A helical minibinder for a Rap1a immunity protein domain

The starting design is a 63-residue minibinder that lays two helices against a Rap1a immunity protein domain-containing protein from Erythrobacteraceae. All structures and binding outcomes here are computed predictions, not experimental measurements.

Target (possibly one domain of the protein): MYRHILGGIAALTFATSAQAGPADVNAQAFYVDAVELVDKGMGALFDKRTKPRMAQLKAAGQLAREENEAGKAKGKPVYCVSEAERKKGLDAKSAVRILGALPESDRRKMTLAQAWRAALIREYPCR

Starting design: MEEEEEEALEREMDALVARYRRFMRRIRRGEAGESPEERRREGAEIARELNRVLKEWFALFVG

On the binder's first helix, E2, E6, E10 and D14 form salt bridges to the target's basic residues R65, K58 and K51. Further along, M13, V17, Y20, R21 and M24 cover a hydrophobic stretch made of target M54, L45, M42 and F46. The second helix runs back, setting A47 and L50 against target M42 and W57 against target M54 and K58. Binder F58, F61 and V62 lie on the surface around target L57, G61 and L90. Each variant applies swaps to the best binder so far, called the template.

The variant N51->H + A59->L + V62->I scores above the starting design and becomes the template. Binder positions 51 and 59 previously had no stable partner; now H51 hydrogen-bonds to target D91 and L59 rests on target R86. I62 keeps the valine's contacts with target Y79 and V81 but loses L90 and Y124, and binder D14 loses its bridge to target K51. The new contacts may outweigh these losses, though no swap can be credited alone.

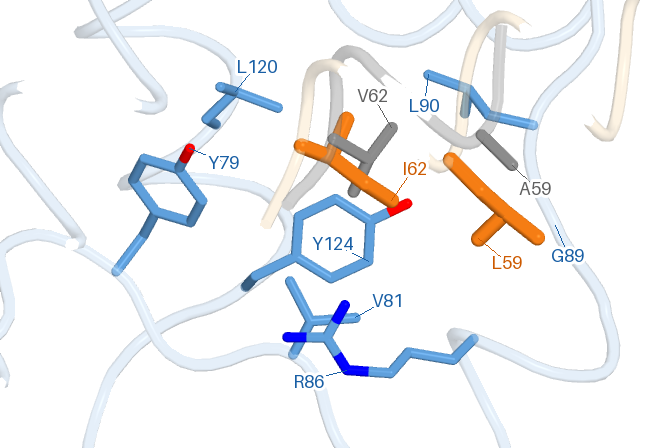
V62->I + A59->L, with old side chains in gray, new ones in orange and target residues, including Y79, V81 and R86, in blue. In every panel, a dashed line is a polar contact in that particular model; some don't hold up in repeat predictions, and the text doesn't count them.

E10->D + W57->Y + L60->T ranks worse than the template. D10 still pairs with target K58, and T60 keeps the backbone hydrogen bond to target R65. Y57, however, reaches only target M54, where tryptophan also covered K58, and binder E6 loses its salt bridge to that lysine. The smaller ring is a plausible cause, but it is not tested separately.

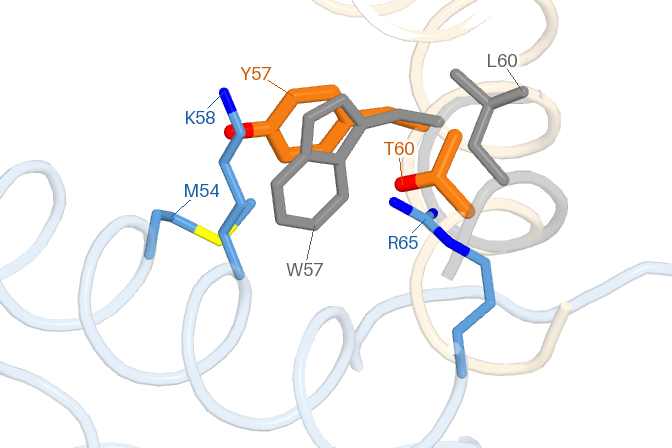
W57->Y + L60->T beside target M54, K58 and R65.

With H51->K, the score is about level, and the template keeps histidine. The hydrogen bond to target D91 disappears, and lysine finds no lasting partner despite its complementary charge. Binder L59 picks up target G89. The bond from position 51 therefore seems dispensable.

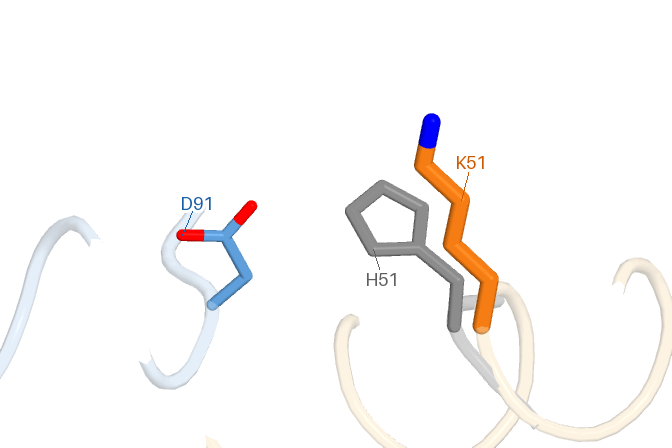
H51->K beside target D91.

E6->Q + W57->D is far less likely to bind, by the model. In the template, E6 contacts target K58 and Q62, while W57 covers target M54 and K58. The variant cannot be placed reliably on the target, so its contacts are unknown. Removing a charge pair and a large nonpolar ring together probably undermines the interface around K58.

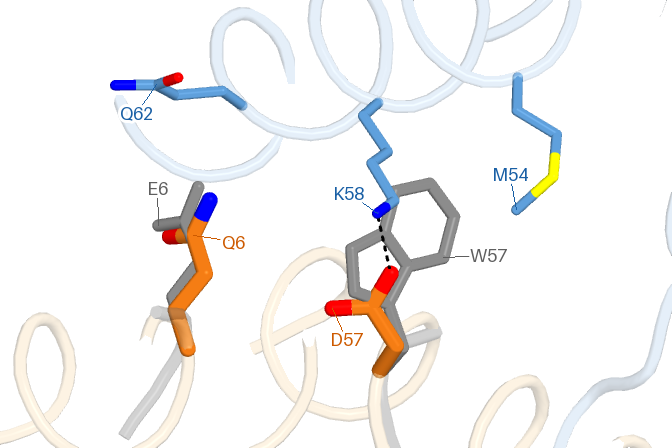
W57->D + E6->Q with target M54, K58 and Q62.

L60->G ranks better and is carried forward. Leucine and glycine make the same hydrogen bond to target R65 through the backbone, which needs no side chain. The contacts do not explain the gain. Glycine may give the end of the helix useful freedom to adjust.

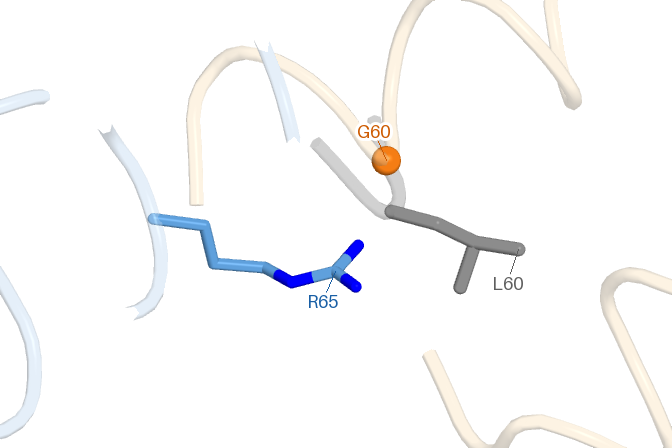
L60->G next to target R65.

M13->F scores below the template. Methionine lies against target M54, whereas phenylalanine meets target L45 instead. Binder F58 and F61 gain contacts with target M54 and L57 respectively, but W57 comes away from target K58. A rigid ring seems to fit this spot less well than a flexible chain, even though both are hydrophobic.

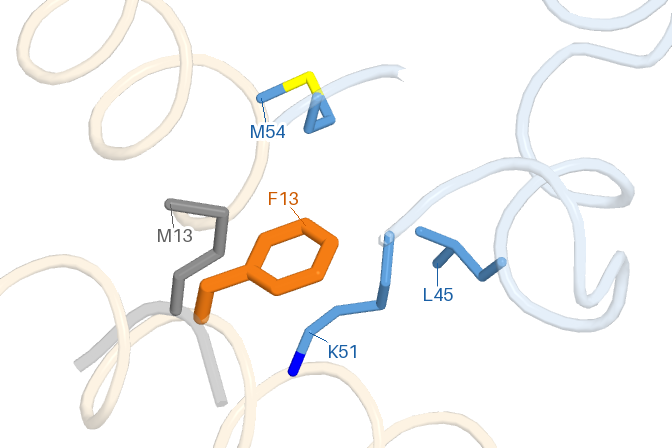
M13->F among target L45, K51 and M54.

The pair K55->D + L59->E ranks far worse. In the template, K55 hydrogen-bonds to the backbone of target K88 and L59 leans on target R86. The model finds no trustworthy arrangement for the altered complex. Aspartate lacks lysine's reach and its ability to donate a hydrogen bond, and glutamate offers less nonpolar surface than leucine, so either swap could loosen the hold on this target loop.

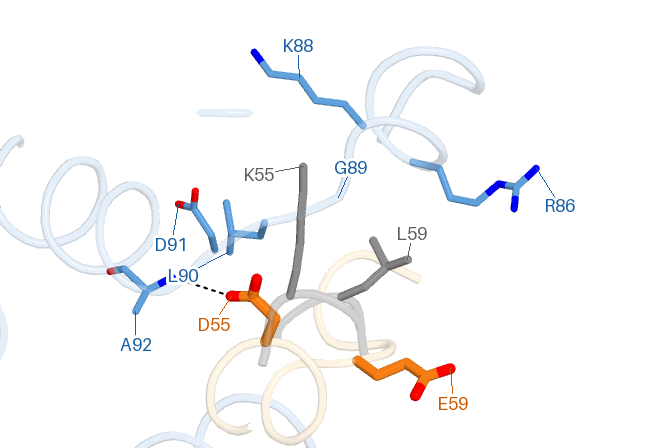
K55->D + L59->E with target R86, K88, D91 and their neighbours.

A47->S leaves the ranking essentially unchanged, and alanine stays. Both small side chains touch target M42, and the added hydroxyl gains no target partner. The position appears to tolerate a little polarity without profiting from it.

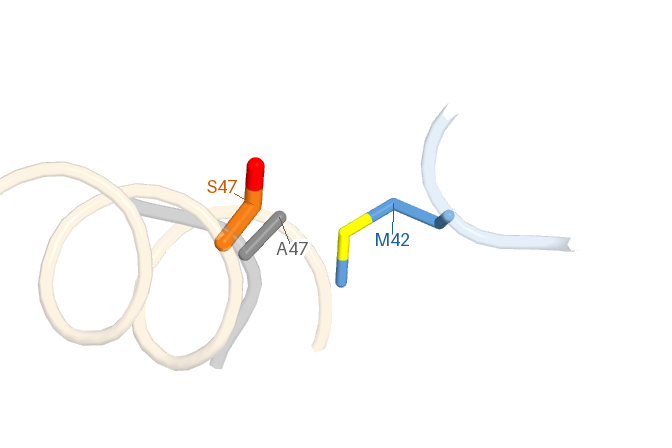
A47->S beside target M42.

By the model, V17->T + G63->S is more likely to bind, and both swaps enter the template. Threonine, similar in shape to valine, preserves the contact with target L45. At the binder's C-terminus, serine sits against target R86 where glycine made a backbone hydrogen bond, and binder K55 gains a contact with target D91. A closer fit to that loop may be the reason, but the two swaps are not separated.

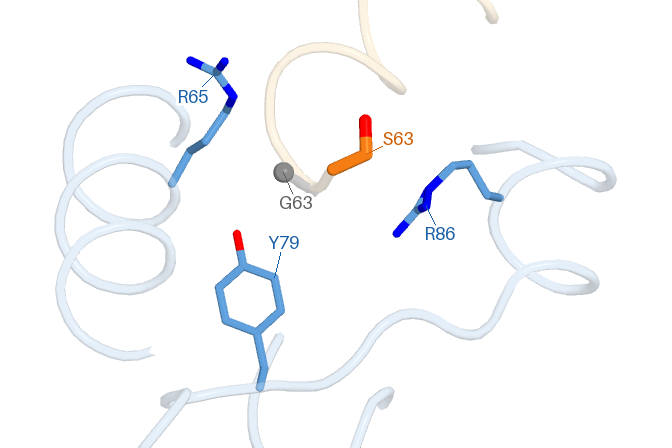
G63->S near target R65, Y79 and R86.

E6->D + W57->E + S63->Q scores far below the template. The shorter D6 still touches target K58 and Q62 but loses the salt bridge. E57 retains only target M54, and Q63 moves from target R86 to R65. Binder M13 and L50 also lose their contacts with target M54 and L45. A likely reading is that a charge in place of tryptophan disturbs the hydrophobic middle of the interface.

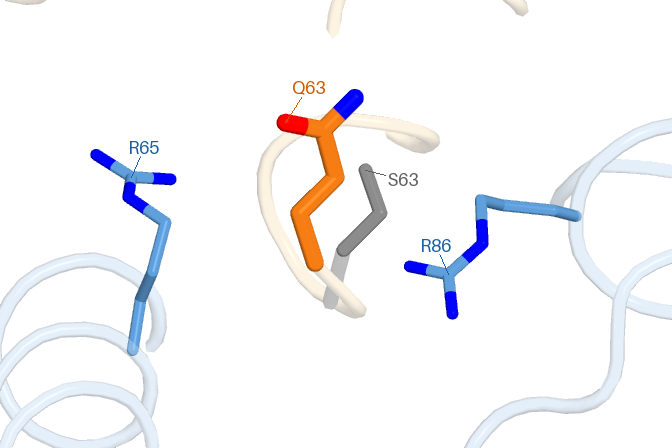
S63->Q with target R65 and R86.

On its own, S63->Q ranks about the same as the template, which retains serine. Glutamine stays against target R86 and adds a hydrogen bond to it, with no evident benefit. This suggests that the preceding drop comes from the swaps at binder positions 6 and 57.

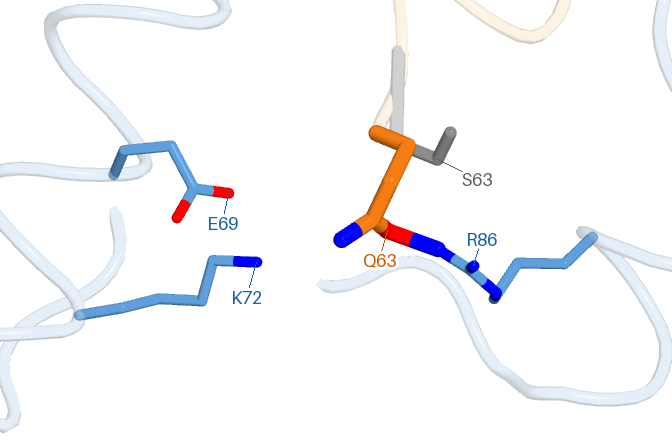
S63->Q with target E69, K72 and R86.

E10->P + R28->K + S63->F ranks far worse. Proline gives up glutamate's packing and salt bridge with target K58, and K28 loses arginine's glancing contact with target F46. The binder shifts, and F63 spreads beyond target R86 onto V81, G89, L90 and Y124, while binder E6 and R21 lose hydrogen bonds. Proline probably distorts the first helix; whatever the cause, the extra contacts at the tail do not compensate.

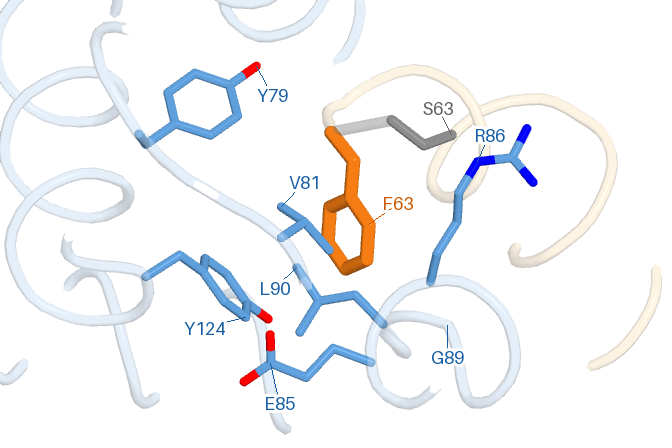
S63->F amid target residues including V81, R86, L90 and Y124.

Restoring leucine with G60->L scores below the template. The backbone hydrogen bond to target R65 persists, and binder F61 even gains a contact with target Q62, so again the contacts offer no explanation. Still, glycine now outranks leucine here in two different backgrounds.

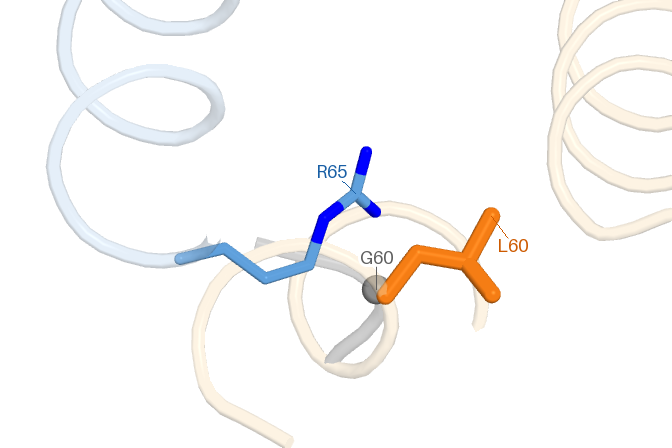
G60->L next to target R65.

E6->L scores above the template and is adopted. Leucine still lies along target K58 but cannot make glutamate's salt bridge to it or the hydrogen bond to target Q62. Binder E3, a helical turn earlier, takes over both. Elsewhere, binder K55 gains target G89, while G60 and I62 lose target R65 and V81 respectively. The gain may reflect a division of labour, with leucine covering the lysine's hydrocarbon stem and E3 meeting its charged tip.

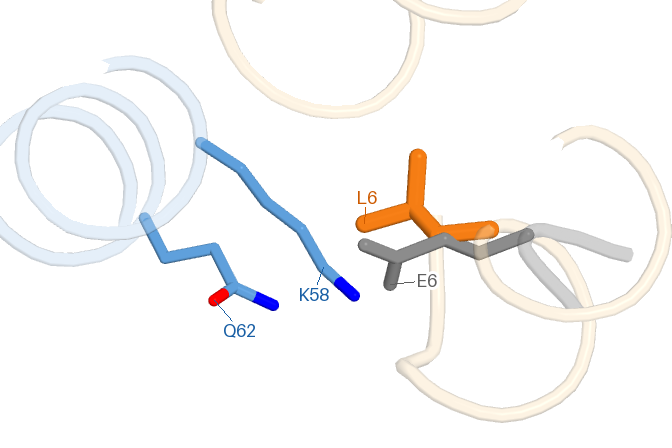
E6->L beside target K58 and Q62.

The model rates H51->P + W57->Y + S63->G far less likely to bind. P51 loses the hydrogen bond to target D91, Y57 again touches target M54 without K58, and G63 returns to a backbone bond with target R86. The bridge from binder E3 to target K58 also goes. Since lysine at position 51 gives up the same hydrogen bond harmlessly, helix disruption by proline and the smaller ring at 57 are likelier culprits than that lost bond.

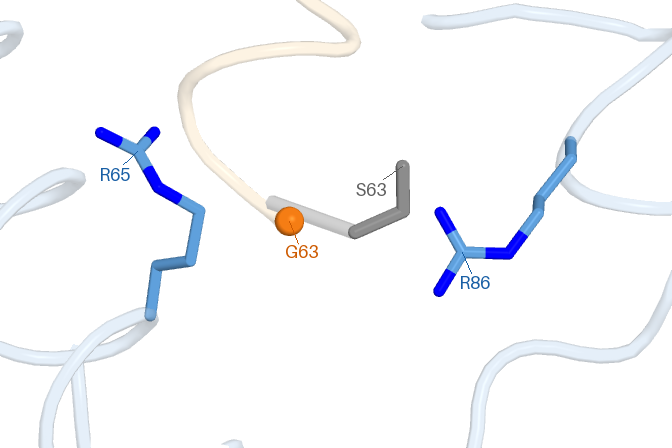
S63->G near target R65 and R86.

W57->G alone ranks far worse. Where tryptophan spans target M54 and K58, glycine only grazes K58. Binder E3 loses its bonds to target K58 and Q62, and E10 no longer lies against K58; new contacts from binder L6, L9 and T17 do not make up for this. This single swap shows that the tryptophan matters in the model, and it fits the decline of every other variant that replaces it.

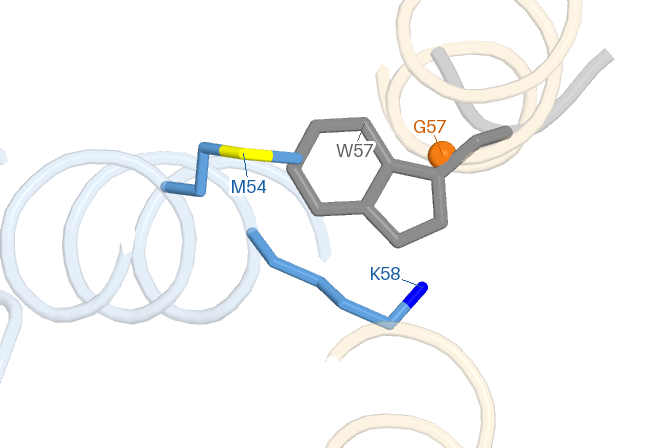
W57->G beside target M54 and K58.

The best design overall is the template that emerges from E6->L. It carries E6->L + V17->T + N51->H + A59->L + L60->G + V62->I + G63->S, ranks far better than the start and has a confidently predicted interface.

Final design: MEEEELEALEREMDALTARYRRFMRRIRRGEAGESPEERRREGAEIARELHRVLKEWFLGFIS

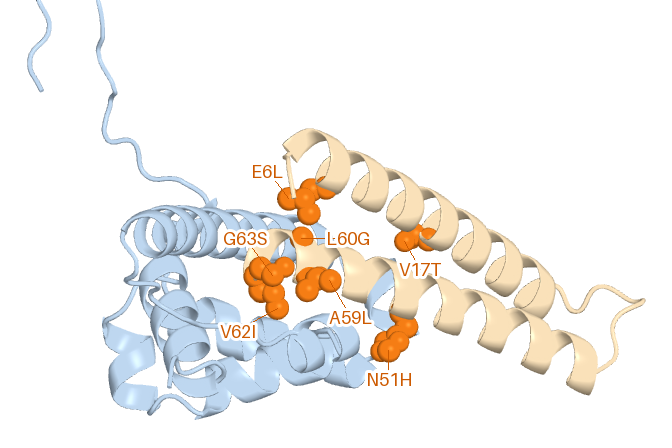
The whole final complex, with the target in pale blue, the binder in pale orange and side chains that differ from the start as orange spheres.

The predictions favor a binder that surrounds target M54 and K58. That means tryptophan at position 57 to span both, methionine over phenylalanine at 13, leucine at 6 along the lysine, and acids at 3 and 10 to pair with its charge. On one side, binder T17, Y20, R21, M24, A47 and L50 cover the hydrophobic patch of target M42, L45 and F46. On the other, binder F58, F61 and I62 supply nonpolar bulk around target L57, L90 and Y124. Most of these flanking positions are never varied, so their importance is inferred from contacts.

Along the target loop from R86 to D91, the favored binder has lysine at 55 and leucine at 59, followed by glycine in preference to leucine at 60. There is latitude for alanine or serine at 47, histidine or lysine at 51, and serine or glutamine at 63. The predictions argue most directly against replacing W57. On the evidence of combined swaps, they also disfavor proline within either helix and a pair of acids at 55 and 59.